# An antibody at the loops and helices of YtxJ

A phenylalanine on a target loop lies where both chains of this antibody meet it, with a stretch of acidic residues nearby. The target is the bacillithiol system redox-active protein YtxJ from Bacteroidota, or possibly one domain of it.

Target: MSFFGKMFDKKADDKESLPHVFWNCLEEVSFDAIEKQSFEKPIVIFKHSTRCSISRFVWNRFQQDYDIPDEKAVVYYLDLLAYRSISNEIAEKFGVIHQSPQVIVLKEGKAVYNASHDAIEVEKLKFLL

Starting antibody Fv: VH: DVQLQESGPSLVKPSQTLSLTCSVTGDKISFAQWSWIRKFPGNRLEYMGFVNLAGKAYYNPSLKSRISITRDTSKNQYYLDLNSVTTEDTATYYCANRNLRYWGQGTLVTVSA VL: DIVLTQSPATLSVTPGNSVSLSCRASQSVDGYLHWYQQKSHESPRLLIKYVGGLLSGIPSRFSGSGSGTDFTLSINSVETEDFGMYFCQQAYNKIFTFGGGTKLEIK

This is the structural model for those sequences.
């Protein structure tokens, strides 16, 4: 765990805008906790680049389309511009090439699915969960 | 499916603490974020606050000095404490998840001498 | 605080007619605007998320539109089961606020 990772995470605490009523903030939990959760319930992680028009379009569509019952998955959101170190750790820990926007599904400590850009579809998640 | 149920007193005297429990079934409370909302006579809704997955609470500034939201993951319950109540705190109190998709049935709490 | 102003306060309608309910925000909410229905003796029910995202199981006669500060919930061909209270809610801030509500009642 790097000293600079903690310093960058501290800047994000000043944000007042939380556009994520349906998702948990990934920066608020440890990767060890997420890994343990994945043995009890599938984890969905959405990584979003808040200043990218393609990412905003995909994010808005995903939010409107998402109708999966809460008990089927624990859903996390990550603002990857504010939390680049966390985004890089996801790629390293779970062996998923970083992309943006990107959805990743974890089960039993492993990434079992990922999709990026226009390949992100809520309907495909239903078959995994 | 996720279900929520409020429990607690229906009558509280002014200056006392209003304490409510929300019992959650169908999911572990450690996997989500959980809210308290109240509806006043006259149909005004107020979002009181929430507790996140890590157990950190966030409160409506209008209530900040009086409100506490806590949880007990071993009982799968979360709680509302509202201190120093007045008759203006008379309302129907709801527990709900963070995205307000799942609500308890609500419990009317009357604050009266 | 973001204030949501709903109008009208009460809307009387004959079943079969269409209605529109207004919600105005005191500042832009960036599309984080949701609509709820509450019938007598029931808990609120989420109808529409993110301005126009209709929840599964909600009849298609309900729709939402708007942007910036001005939002509309529309009910095409009101049915008797639709009468009750309607609230808008912003999720732009951590602490949500609700509009004052519109009561939809039979004419």
């Amino acid at each position: 765990m790097s000293f600079f990772g903690k310093m960058f995470d501290k800047k994000a605490d000043d944000k007042e805008s939380l556009p994520h009523v349906f998702w948990n903030c990934l920066e608020e939990v440890s990767f060890d906790a997420i890994e343990k959760q994945s043995f009890e319930k599938p984890i969905v992680i959405f990584k979003h680049s808040t200043r990218c028009s393609i990412s905003r379009f995909v994010w808005n569509r995903f939010q409107q389309d998402y109708d999966i019952p809460d008990e089927k998955a624990v859903v996390y959101y990550l603002d990857l511009l504010a939390y680049r170190s966390i985004s890089n750790e996801i790629a390293e820990k779970f062996g998923v090439i970083h992309q943006s926007p990107q959805v990743i599904v974890l089960k039993e400590g492993k990434a079992v699915y990922n999709a990026s850009h226009d390949a992100i579809e809520v309907e495909k998640l239903k078959f995994l969960l | 499916d996720v279900q929520l149920q409020e429990s607690g007193p229906s009558l509280v005297k002014p200056s006392q603490t209003l304490s409510l429990t929300c019992s959650v079934t169908g999911d572990k409370i450690s996997f989500a974020q959980w809210s308290w909302i109240r509806k006043f006579p006259g149909n005004r809704l107020e979002y009181m606050g929430f507790v996140n997955l890590a157990g950190k609470a966030y409160y409506n500034p209008s209530l900040k000095s009086r409100i506490s939201i806590t949880r007990d993951t071993s009982k799968n319950q979360y709680y509302l404490d509202l201190n120093s109540v007045t008759t203006e705190d008379t309302a129907t109190y709801y527990c709900a998840n963070r995205n307000l998709r799942y609500w308890g049935q609500g419990t009317l709490v009357t604050v009266s001498a | 605080d973001i204030v949501l102003t709903q109008s009208p306060a009460t809307l009387s309608v004959t079943p079969g007619n269409s209605v529109s309910l207004s919600c105005r925000a005191s500042q832009s909410v960036d599309g984080y605007l949701h609509w709820y229905q509450q019938k007598s003796h029931e808990s609120p029910r989420l109808l529409i998320k993110y301005v126009g995202g209709l929840l599964s199981g909600i009849p298609s006669r309900f729709s939402g539109s708007g942007s910036g500060t001005d939002f509309t919930l529309s009910i095409n061909s009101v049915e008797t089961e639709d009468f009750g209270m309607y609230f808008c809610q912003q999720a732009y801030n951590k602490i949500f606020t609700f509009g004052g509500g519109t009561k939809l009642e039979i004419k």

Every structure and outcome here comes from modelling, with no experiment behind it. Numbering runs sequentially along each chain rather than by an antibody convention. Each round is compared with the baseline, the best design so far.

## The heavy-chain CDR-H1 and its neighbours

Q: Heavy-chain Gln33 grazes target Trp23 and Asn24, and heavy-chain Tyr58 hydrogen-bonds to target Glu28. What does Q33F+Y58E do?

A: It is predicted to weaken binding. Phe33 packs on Asn24, while Glu58 makes no lasting contact. An acid near Glu28 may be unwelcome, but either swap could be responsible.

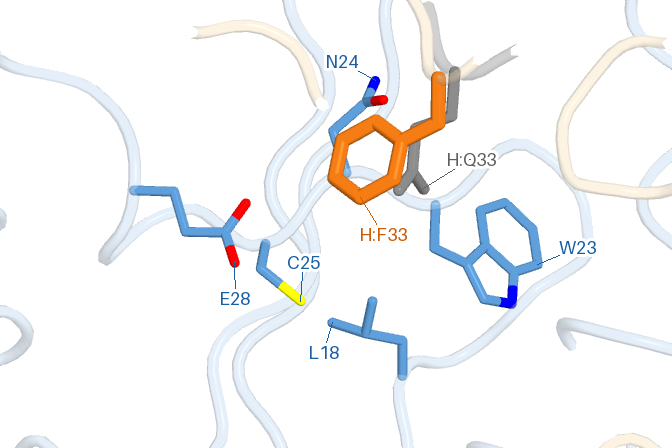
Heavy-chain Q33F near target Trp23, Asn24 and Glu28, with the old side chain gray, the new one orange and target residues blue. In every panel, a dashed line is a polar contact in that particular model; a bond that most other predictions lack is treated as absent in the text.

Q: Heavy-chain Asp27 forms a salt bridge with target Lys41 and rests against target Glu71. What about D27R?

A: Predicted binding weakens sharply. The model cannot place the complex with confidence, so repulsion between arginine and Lys41 is only a plausible explanation.

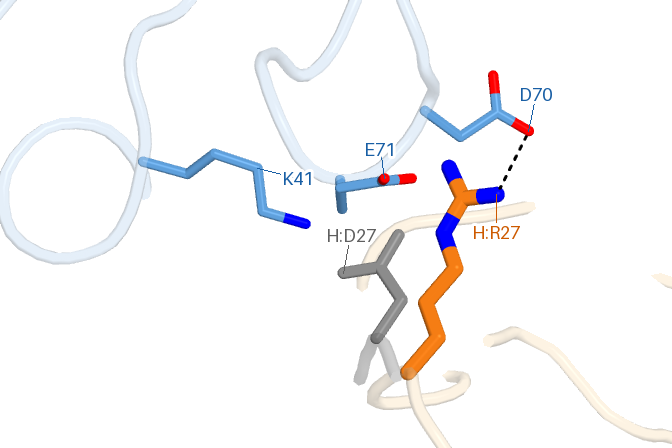
Heavy-chain D27R with target Lys41, Asp70 and Glu71.

Q: Next door, heavy-chain Lys28 pairs with target Glu40. How does K28R fare?

A: Binding is expected to stay about level, and the baseline stands. Arginine keeps the salt bridge, suggesting that either positive side chain serves.

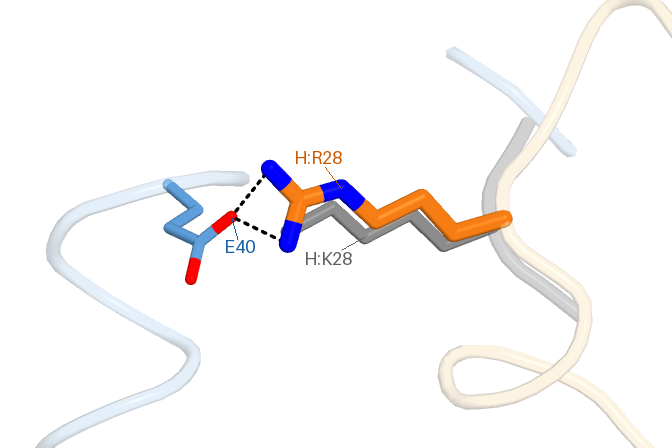
Heavy-chain K28R with target Glu40.

Q: Heavy-chain Phe31 sits against target Gln37, Glu40, Lys41 and Val74. What happens with F31L?

A: This swap is predicted to strengthen binding and enters the baseline. Leucine touches the same residues, while heavy-chain Asn99 and Tyr102 gain hydrogen bonds to target Asp70 and Glu71, respectively. A smaller side chain may let neighbouring loops settle more comfortably.

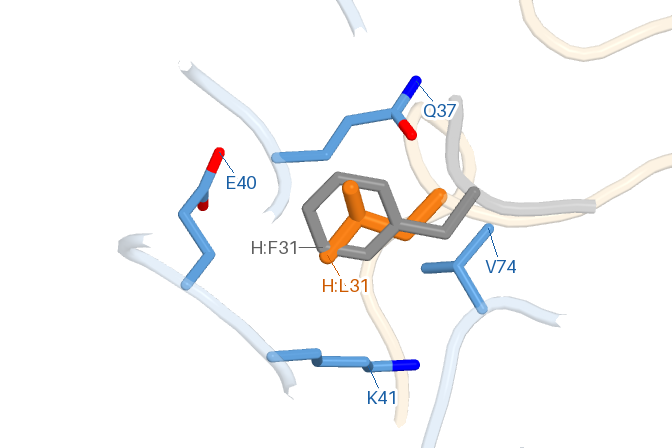
Heavy-chain F31L among target Gln37, Glu40, Lys41 and Val74.

## The light-chain CDR-L3

Q: Light-chain Lys94 touches target Pro19 and pairs with target Glu28, while light-chain Phe96 packs on target Val21. What does K94E+F96I bring?

A: Little changes in predicted binding, so neither swap stays. The pose shifts, Glu94 meets target Leu18, and Ile96 has no steady partner. New heavy-chain hydrogen bonds to the backbone of target Ile68 and Asp70 may offset the losses.

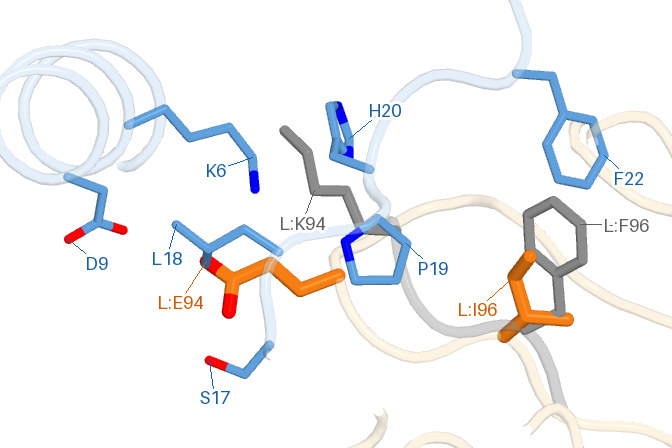
Light-chain K94E+F96I near target Leu18, Pro19 and Phe22, with the old binder laid onto the new pose.

## Across the heavy-chain face

Q: Heavy-chain Leu53 leans on target Asn24. How does L53Q compare?

A: It is expected to hurt. Glutamine hydrogen-bonds to Asn24 and target Tyr76, but the bonds from heavy-chain Asn99 and Tyr102 to Asp70 and Glu71 disappear. The new polar contacts may not repay those losses and the cost of shedding water.

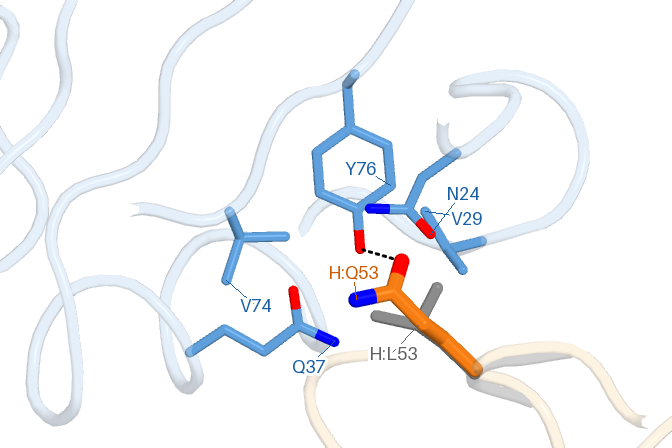
Heavy-chain L53Q with target Asn24 and Tyr76.

Q: Heavy-chain Leu31 contacts target Gln37, Glu40, Lys41 and Val74. What follows from L31W?

A: The model predicts weaker binding. Tryptophan reaches the same partners, yet packing on target Asn24, His20 and Leu18 is lost elsewhere. Since leucine also outdoes phenylalanine, bulky rings probably seat the antibody less well.

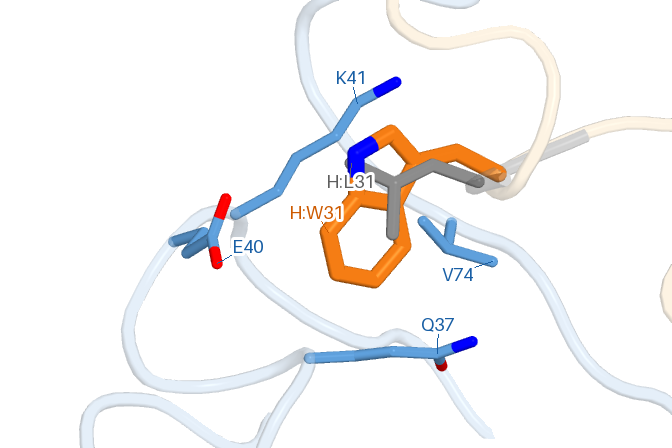
Heavy-chain L31W among target Gln37, Glu40, Lys41 and Val74.

Q: Heavy-chain Tyr58 hydrogen-bonds to target Glu28, and heavy-chain Tyr102 packs on target Asp70 and bonds to Glu71. What about Y58I+Y102F?

A: The pair is expected to hurt badly. Both hydrogen bonds go with the hydroxyls, although Phe102 still touches Asp70. Leaving these acids without their partners may be costly, but the swaps' shares cannot be separated.

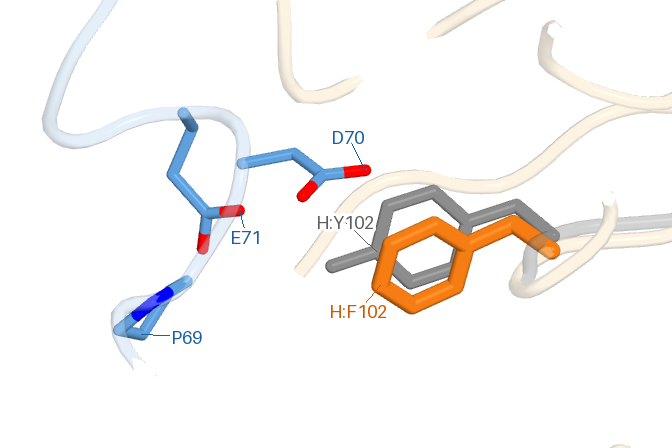
Heavy-chain Y102F with target Pro69, Asp70 and Glu71.

Q: Heavy-chain Asp27 pairs with target Lys41, and heavy-chain Gln33 now hydrogen-bonds to target Asn24. How does D27I+Q33Y do?

A: Binding is predicted to weaken greatly. Tyr33 bonds to target Glu28 and the backbone of Cys25, but Ile27 only brushes Lys41 and Asp70. The missing salt bridge is a likely contributor, given the result of D27R.

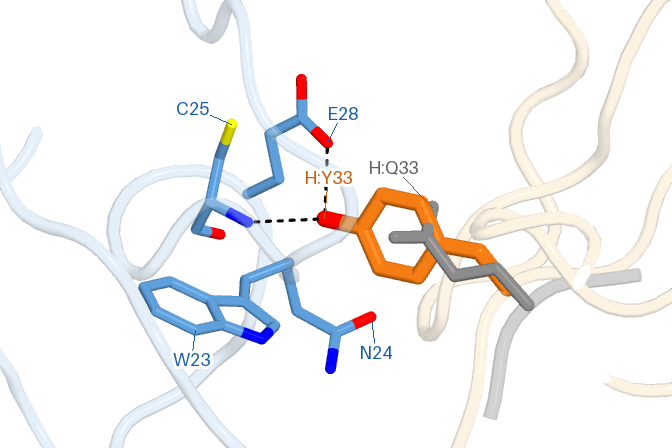
Heavy-chain Q33Y with target Asn24, Cys25 and Glu28.

Q: Heavy-chain Leu31 lies against target Gln37, Glu40, Lys41 and Val74, while heavy-chain Asn97 hydrogen-bonds to target Asp70. What does L31I+N97S do?

A: Together they are expected to hurt. Ile31 retains only Gln37 and Val74, and Ser97 loses hold of Asp70. Isoleucine's different branching, serine's shorter reach or both could explain it.

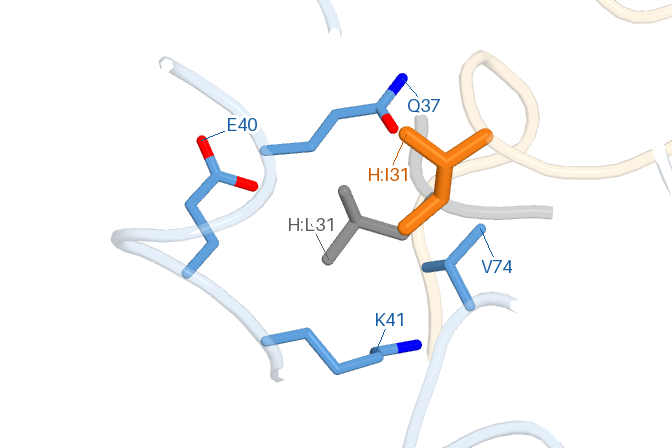
Heavy-chain L31I among target Gln37, Glu40, Lys41 and Val74.

## Around target Glu28 and Lys41

Q: Heavy-chain Tyr58 and light-chain Lys94 both engage target Glu28, and Lys94 also touches target Pro19. What happens with heavy-chain Y58Q + light-chain K94T?

A: Predicted binding hardly moves, and the baseline is unchanged. Gln58 has no lasting contact, and Thr94 skims target Glu16 and Val21. Both links to Glu28 therefore seem dispensable, which casts more suspicion on Q33F and Y102F in the earlier pairs.

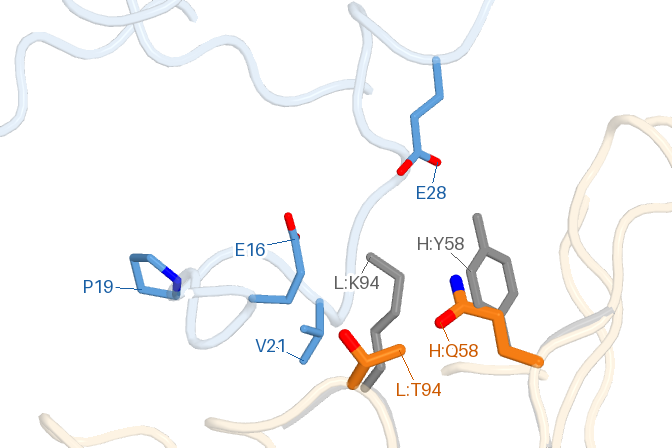
Light-chain K94T and heavy-chain Y58Q near target Glu16, Pro19, Val21 and Glu28.

Q: Heavy-chain Asp27 holds target Lys41, whereas light-chain Gly52 scarcely meets target Gln64. What comes of heavy-chain D27L + light-chain G52F?

A: A large drop in binding is predicted. Leu27 packs on target Asp70 with no salt bridge, and Phe52 remains marginal at Gln64. G52F may contribute, but every design lacking Asp27 fares much worse, pointing to its negative charge.

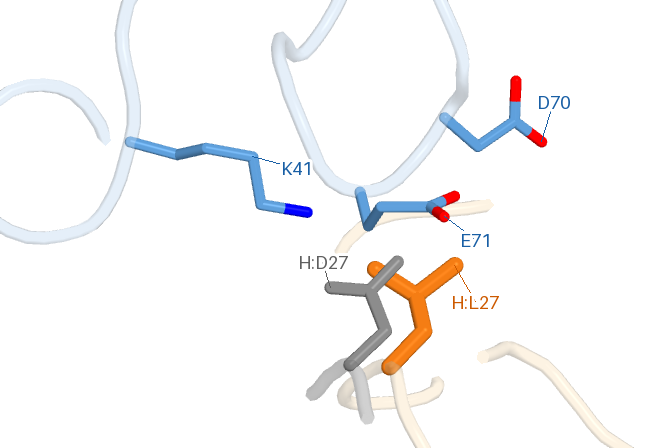
Heavy-chain D27L with target Lys41, Asp70 and Glu71.

## Around target Asp70 and Phe22

Q: Heavy-chain Asn97 hydrogen-bonds to target Asp70. How does N97R fare?

A: It is predicted to weaken binding. Arginine forms a salt bridge with Asp70, but heavy-chain Val2 and Asp27 come off target Glu71, and Leu31 off target Glu40. Perhaps this position suits asparagine's intermediate length, with arginine crowding its neighbours.

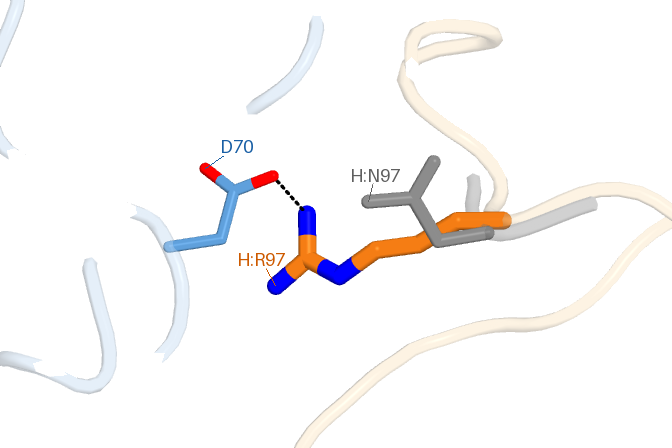
Heavy-chain N97R with target Asp70.

Q: Heavy-chain Ala32 has no steady target contact, and heavy-chain Leu53 rests on target Asn24. What about A32N+L53I?

A: The pair is expected to help, and both swaps join the baseline. Asn32 hydrogen-bonds to target Asp70, Ile53 packs on Asn24 and Tyr76, and heavy-chain Arg98 reaches target Phe22. A new polar partner and fuller nonpolar packing could each contribute.

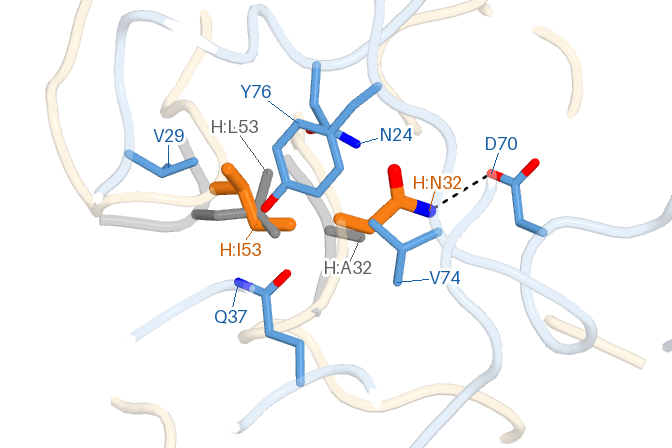
Heavy-chain L53I and A32N with target Asn24, Asp70 and Tyr76.

Q: Light-chain Tyr50 packs on target Phe22 and Gln63, hydrogen-bonds to Gln63, and bonds through its backbone to Gln64. What does Y50F do?

A: The prediction is essentially a tie, so tyrosine stays. Phenylalanine preserves the packing and backbone bond, while light-chain Tyr32 picks up a hydrogen bond to Gln63. That may make the hydroxyl expendable.

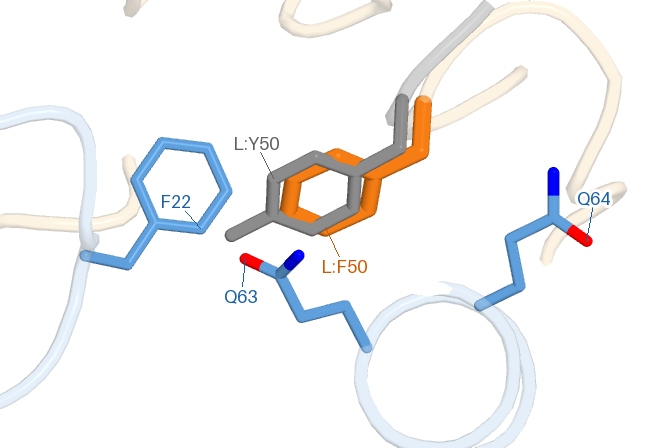
Light-chain Y50F with target Phe22, Gln63 and Gln64.

Q: Heavy-chain Asn99 touches target Phe22, and light-chain Tyr32 packs on target Pro19 and hydrogen-bonds to Trp59. How does heavy-chain N99R + light-chain Y32N compare?

A: Stronger binding is predicted, and both swaps are kept. Arg99 lies along target Phe22, Trp23 and Tyr66, bonds to the Ile68 backbone and forms a salt bridge with Asp70. Light-chain Asn32 keeps only Pro19. Arginine's long stem and charged tip look well matched to this aromatic and acidic patch, though neither swap is tested alone.

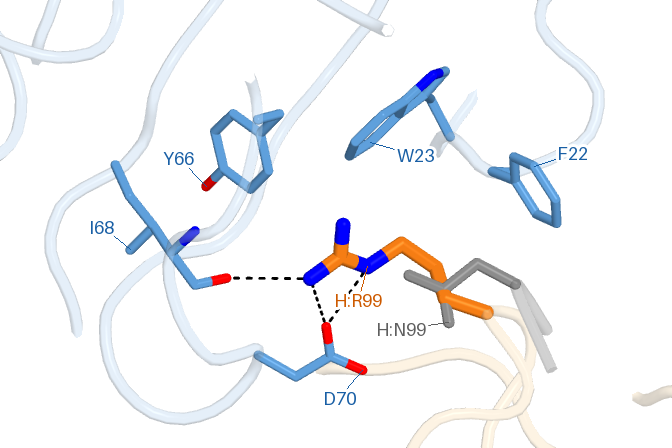
Heavy-chain N99R with target Phe22, Trp23, Tyr66, Ile68 and Asp70.

## The whole interface

The best design carries heavy-chain F31L+A32N+L53I+N99R and light-chain Y32N. It is predicted to bind far better than the start, with a confidently modelled interface.

Final antibody Fv: VH: DVQLQESGPSLVKPSQTLSLTCSVTGDKISLNQWSWIRKFPGNRLEYMGFVNIAGKAYYNPSLKSRISITRDTSKNQYYLDLNSVTTEDTATYYCANRRLRYWGQGTLVTVSA VL: DIVLTQSPATLSVTPGNSVSLSCRASQSVDGNLHWYQQKSHESPRLLIKYVGGLLSGIPSRFSGSGSGTDFTLSINSVETEDFGMYFCQQAYNKIFTFGGGTKLEIK

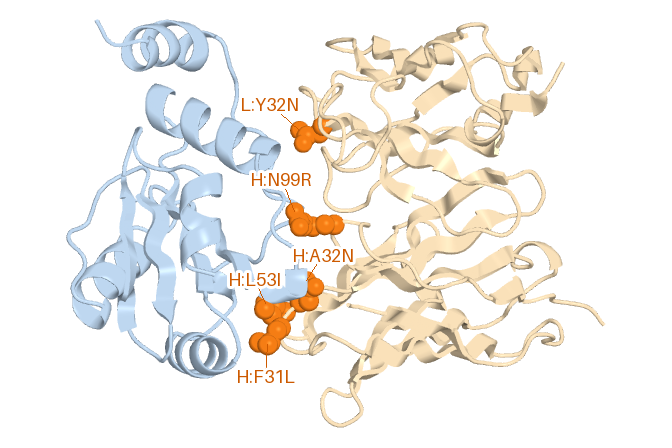
The final complex, with the target pale blue, the binder pale orange and side chains that differ from the start as orange spheres.

The predictions favor matched charges at target Lys41 and Glu40: aspartate at heavy-chain 27, and lysine or arginine at 28. They prefer leucine at heavy-chain 31 and a branched nonpolar residue at 53. Around target Asp70 and Glu71, the best design uses heavy-chain Asn32, Asn97, Arg99 and Tyr102, while both chains pack around target Phe22. Light-chain 50 accepts tyrosine or phenylalanine, and heavy-chain 58 and light-chain 94 appear flexible.

On the heavy chain, the predictions argue against replacing Asp27, large rings at 31, glutamine at 53 and arginine at 97. Aromatics at 33 and loss of the Tyr102 hydroxyl are suspect, though seen only in pairs. In these models, a new hydrogen bond or salt bridge is worth little if it unsettles the contacts around it.